Substitutions in a helical minibinder against a luciferase domain-containing protein

The binder covered a surface of strands and loops, edged by helices, on a luciferase domain-containing protein from Chloroflexota. Several histidines and a hydrophobic patch lay there among charged side chains. Every structure and binding outcome described here came from computation, not from experiment.

Target sequence: MQAAISQWEDVTVVSHRFGGIEFRLGKVEIGHVHRDGLVDIPFTRAIREVVVAEMLAEPHHILPDTGWISFWVGRTGRVEQAIDLMRLSYLQKRSRREPAAAAKAETLPFSQDVLAAAFPVR

Starting binder, 67 residues: SLEEEMERKFSKMTMAELKALLRELLGYMGPSEADTLTDSNGVTYTRAQARLAYDIVEAEILRRMAQ

Backbone model:
Amino acid sequence: MQAAISQWEDVTVVSHRFGGIEFRLGKVEIGHVHRDGLVDIPFTRAIREVVVAEMLAEPHHILPDTGWISFWVGRTGRVEQAIDLMRLSYLQKRSRREPAAAAKAETLPFSQDVLAAAFPVR
Amino acid sequence: SLEEEMERKFSKMTMAELKALLRELLGYMGPSEADTLTDSNGVTYTRAQARLAYDIVEAEILRRMAQ
Repeated sequence: MQAAISQWEDVTVVSHRFGGIEFRLGKVEIGHVHRDGLVDIPFTRAIREVVVAEMLAEPHHILPDTGWISFWVGRTGRVEQAIDLMRLSYLQKRSRREPAAAAKAETLPFSQDVLAAAFPVR
Repeated sequence: SLEEEMERKFSKMTMAELKALLRELLGYMGPSEADTLTDSNGVTYTRAQARLAYDIVEAEILRRMAQ
């Protein structure tokens, strides 16, 4: 997971106090992974609503009314889905300054409702 | 150390106070490009300090939830 995400353009990796890691695009966070395999990803509330409604992730494990989502990878979880969710976050944040980045999300296994929430038409 | 001061301070907070602070930290760290956060109590964090505070607040909440 870390090896894949750290290769994305302009992504930096930051270690957390208790053994987690965080991925950033510049000053903004793409998401972070706890030592126990809990993945937290910052989305807008609009994106979180669609992602949770399609059962792709859960609301944040402590603050479920935010735009953050939680996804358990654990020893038996789905690593590929966690990477896909992180890439959605990465492309959504990158597209705010580089609109062409949104087109790269076409390769992700997400519905048109998710993509429309993440990349709204002007 | 700042870390030890945060741990001591947060250990004295109620669960409601911890969750309120976590909400402010989450609203800053993910979406904000600001250089600092000033919380509702007037405490100012650099981005690195906000990350440290988030880790400590979250750990304390989870510790209490596990009893």

Binder helix 2 lay against target I62, L63 and W68, while helix 3 ran from target K27 past H16, R17 and F18 to H61 and I62. Helix 1 and the loop after helix 2 added salt bridges. Each step modified the running best and was compared with it.

1. S1G changed the binder's N-terminus, which had no lasting contact, and M29F replaced a helix 2 methionine that grazed target K27 and E29. The design was predicted to bind more tightly and became the running best. F29 rested against target W68 while G1 stayed free, so aromatic packing was the likelier cause, though neither substitution was tested alone.

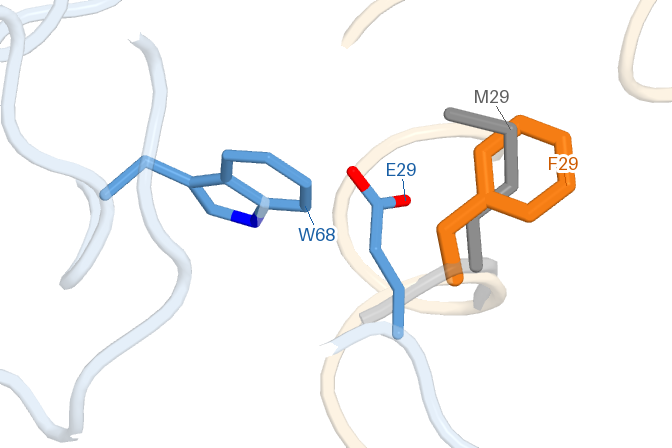
M29F beside target E29 and W68, with the old side chain gray, the new one orange and target residues blue. Throughout, dashed lines are the polar contacts of just the one model drawn; the discussion ignores those that don't recur across predictions.

2. K19Y and L26A both fell in helix 2, where K19 lay against target I62 and L63, and L26 against target H60, L63 and W68. The pair was expected to hurt. Y19 added a hydrogen bond to target D65, but A26 kept only W68, suggesting that alanine left the hydrophobic patch underfilled.

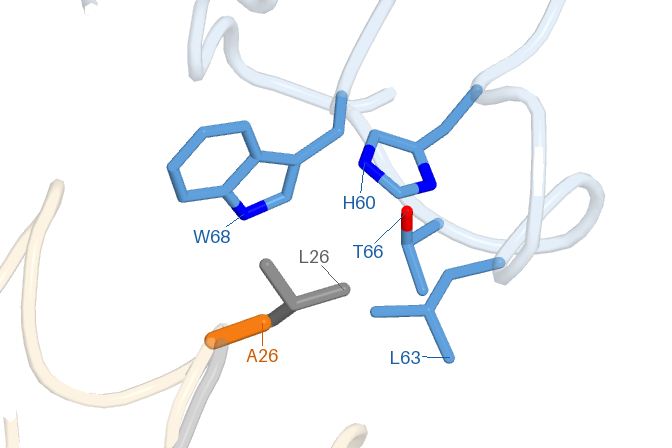
L26A with target H60, L63, T66 and W68.

3. L26M changed the same leucine, and R47W replaced a helix 3 arginine that hydrogen-bonded to the backbone of target K27. Binding was predicted to be far weaker. The binder could not be placed reliably, so there were no contacts to distinguish the effect of a flexible methionine from that of a bulky tryptophan.

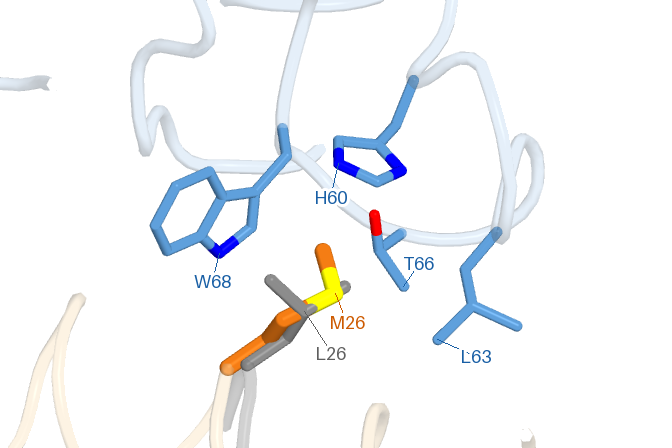
L26M with target H60, L63, T66 and W68.

4. D55N and I56A altered neighbours in helix 3. D55 touched target H16, R17 and F18 and hydrogen-bonded to the R17 backbone; I56 only brushed F18. This variant was predicted to bind more weakly. N55 merely skimmed H16, and binder A56 and A59 were clear of F18. The carboxylate may have pinned this stretch to the target loop.

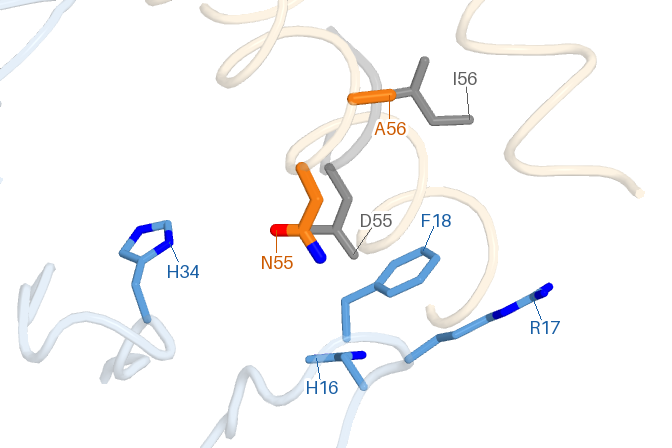
D55N and I56A with target H16, R17, F18 and H34.

5. E3D shortened the helix 1 glutamate paired with target R17, and G30E replaced a loop glycine lightly touching target V28, E29, P42, W68 and K93. Together they were expected to hurt. D3 kept its salt bridge and E30 gained one with target R96, but binder L26 lost target H60 and its backbone hydrogen bond with target W68. The glutamate perhaps nudged helix 2 out of place.

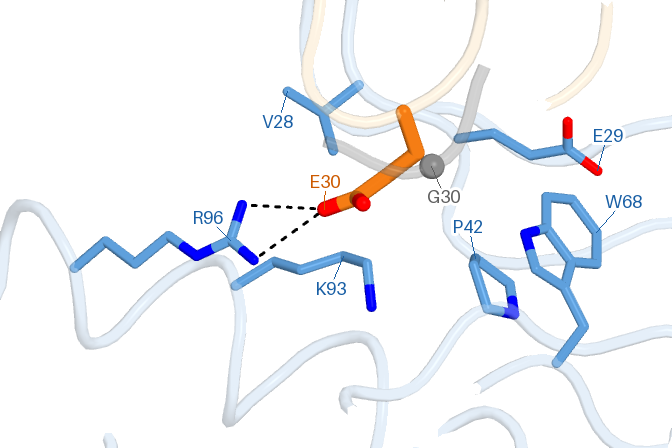
G30E with target P42, W68, K93 and R96.

6. L26Y put a ring in place of the leucine on target H60, L63 and W68, while L62M changed a helix 3 residue resting on target H61 and I62. The result was predicted to bind far more weakly, and its position on the target was uncertain. Tyrosine may have been too large, although the methionine could also have contributed.

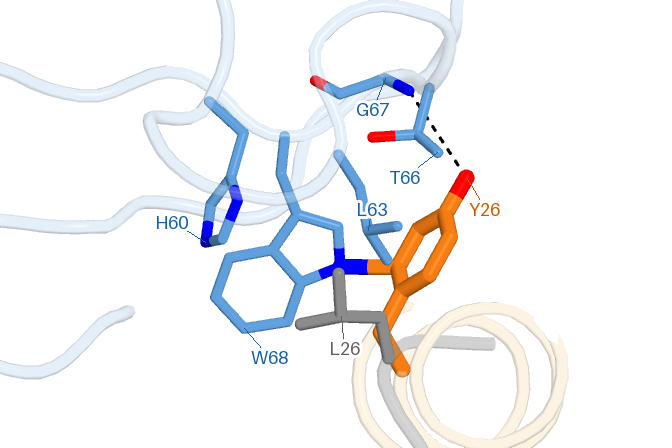
L26Y with target H60, L63 and W68.

7. L22N replaced a helix 2 leucine covering target I62 and L63. R51A removed a helix 3 arginine that hydrogen-bonded to target H16 and formed salt bridges with target E22 and E29. The pair was expected to hurt greatly, and no dependable complex emerged. A polar amide would plausibly suit the hydrophobic patch poorly, but the two effects could not be separated.

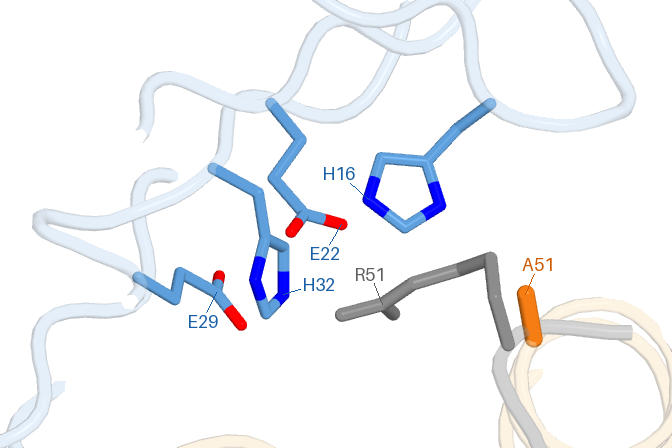
R51A with target H16, E22, E29 and H32.

8. R23K and R51K exchanged two arginines for lysines. R23, in helix 2, lay on target L63 and paired with target D65; R51 held target H16, E22 and E29. Predicted binding was far weaker, with no trustworthy arrangement to inspect. Since charge was conserved, arginine's reach or hydrogen-bonding geometry probably mattered at one site at least.

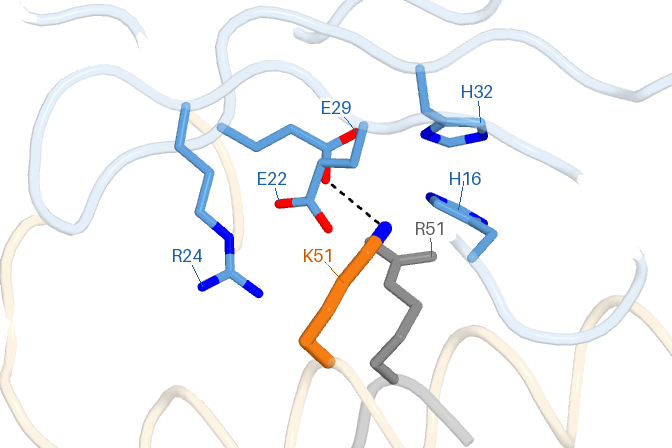
R51K with target H16, E22, R24 and E29.

9. R23Y replaced the arginine paired with target D65, and E33K reversed a loop charge that met target R97 and leaned on target V28. The design was predicted to bind far more weakly. Its placement was unresolved, but the loss of both salt bridges was a reasonable explanation.

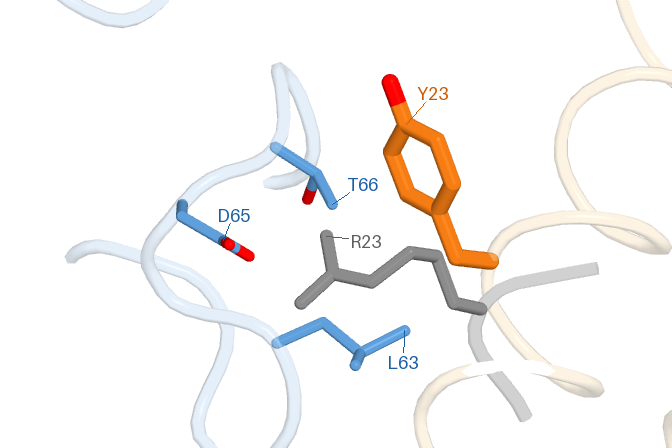
R23Y with target L63, D65 and T66.

10. L2E changed a helix 1 residue with no steady partner, and L26I moved the branch point of the leucine on target H60, L63 and W68. These substitutions were expected to hurt. I26 still touched all three but lost the backbone hydrogen bond with W68, and binder K19 left target L63. Branching near the backbone may have shifted the helix.

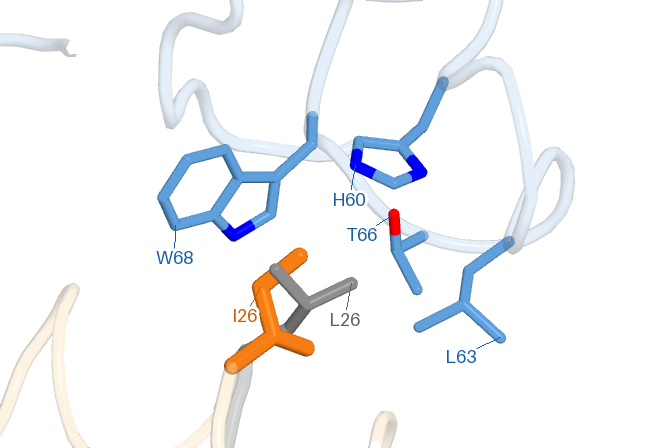
L26I with target H60, L63, T66 and W68.

11. L22Y enlarged the leucine on target I62 and L63, while D35N neutralized a loop aspartate paired with target K27. Much weaker binding was predicted, without a reliable model of the complex. Crowding at binder position 22, the missing salt bridge or both could have been responsible.

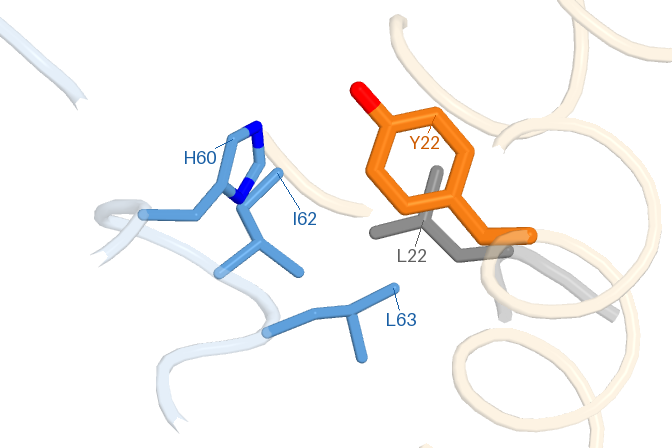
L22Y with target H60, I62 and L63.

12. E3R reversed the charge facing target R17, and F29D replaced the ring on target W68 with a carboxylate. The combination was expected to hurt badly, and the binder found no well-defined position. Repulsion from R17 and lost aromatic packing were both plausible causes.

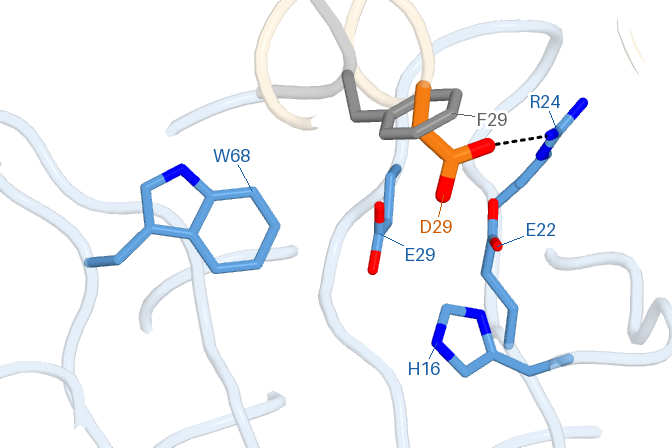
F29D with target E22, R24, E29 and W68.

13. L26V shortened the leucine on target H60, L63 and W68, and E33Q removed the charge paired with target R97. This variant was predicted to bind far more weakly. Its contacts could not be read with confidence, though valine presumably reached less of the patch, and glutamine could not form the salt bridge.

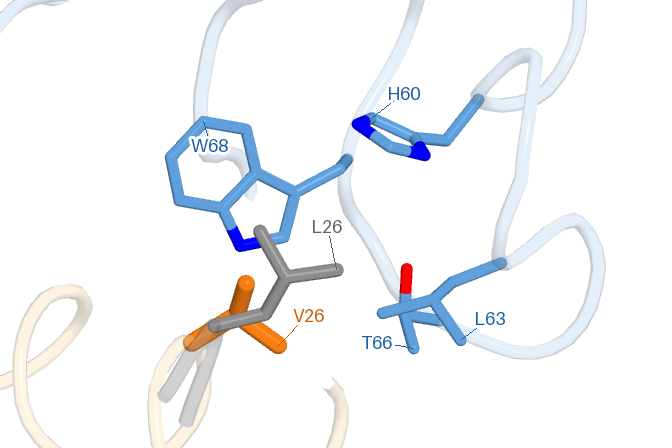
L26V with target H60, L63, T66 and W68.

14. G30A added a methyl group to the loop glycine that skimmed target P42 and its surroundings, and V57I enlarged a helix 3 valine with no steady target contact. The design was predicted to bind far more tightly and became the running best. A30 settled against P42, while I57 stayed off the target. Binder Y54 traded packing on target H32 for a hydrogen bond to target H60, binder E58 gained target I62, and binder L62 lost target H61. Alanine may have filled a small gap and stiffened the loop, and isoleucine may have adjusted the binder's own packing; neither could be credited alone.

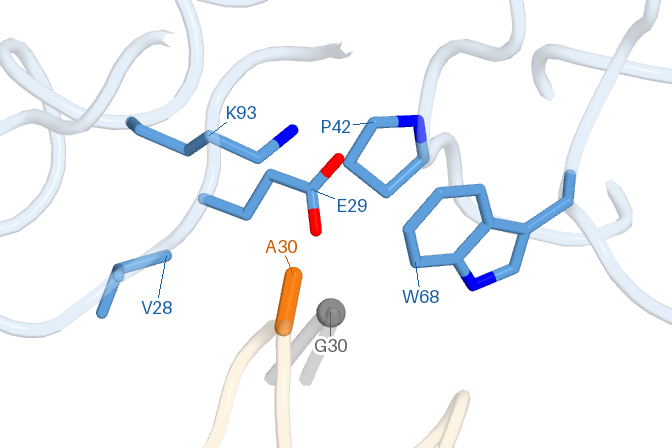
G30A with target V28, E29, P42, W68 and K93.

15. E33D shortened the glutamate on target V28 and R97. E58V replaced a helix 3 glutamate that hydrogen-bonded to target H61, touched target I62 and lay near target D40. The pair was expected to hurt severely. D33 only grazed target K27, V58 kept just I62, and binder Y54 bonded to target H32 instead of H60. The lost polar contacts apparently outweighed any relief of repulsion from D40.

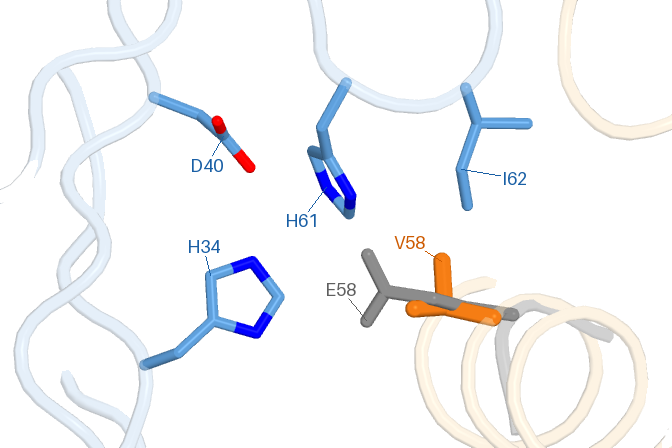
E58V with target H34, D40, H61 and I62.

16. P31Y replaced a loop proline that brushed target V28 and R96, and R51L removed the arginine holding target H16, E22 and E29. Predicted binding was about unchanged, and the running best stood. Y31 hydrogen-bonded to the backbone of target F43, while L51 made only glancing contacts. Gains in the loop may have offset the losses, or R51 mattered less than its contacts implied.

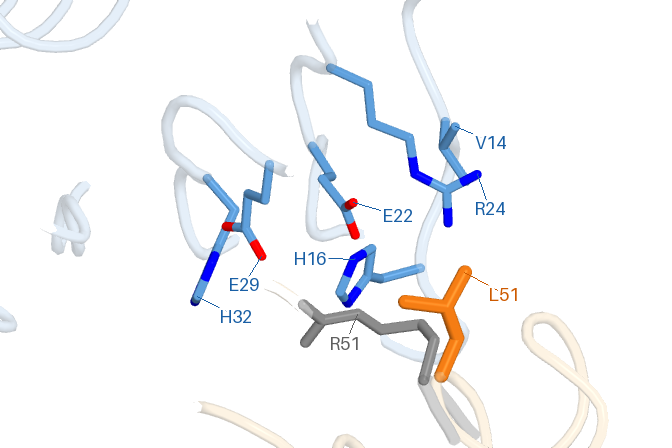
R51L with target V14, H16, E22, R24 and E29.

17. D55L replaced the aspartate bonded to the backbone of target R17, and I61Y enlarged a helix 3 residue on target I62. The design was predicted to bind far more weakly. Y61 kept I62, and L55 touched target H16 and F18, but both it and binder L52 lost R17. As with asparagine, losing the backbone hydrogen bond was a likely cost.

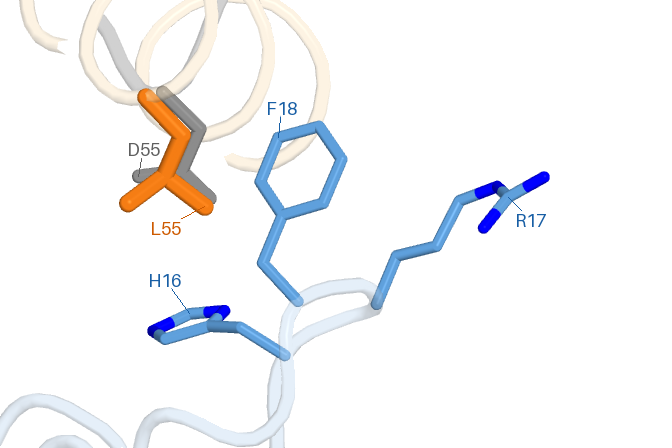
D55L with target H16, R17 and F18.

The overall best came from step 14. It carried S1G, M29F, G30A and V57I and was predicted to bind far more tightly than the starting binder.

Final sequence: GLEEEMERKFSKMTMAELKALLRELLGYFAPSEADTLTDSNGVTYTRAQARLAYDIIEAEILRRMAQ

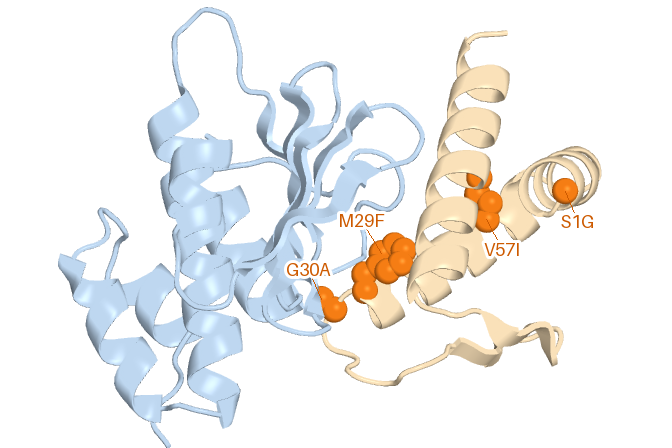
The whole final complex, with the target pale blue, the binder pale orange and side chains that differ from the start as orange spheres.

Because substitutions came in pairs, preferences at single positions remained inferences. The predictions favored close hydrophobic coverage of target I62, L63 and W68, with leucines at binder positions 22 and 26 and phenylalanine at 29. They also favored a small alanine at 30 against target P42, together with isoleucine at 57. Around that core, they favored keeping binder D55 on the target R17 backbone, binder E58 on target H61, and binder R23 and E33 paired with target D65 and R97, respectively. Binder R51 was replaceable in one combination. The changes to avoid were resizing or reshaping L22 and L26, placing acids at 29 or 30, and shortening, neutralizing or reversing the charged anchors at 23, 33, 55 and 58.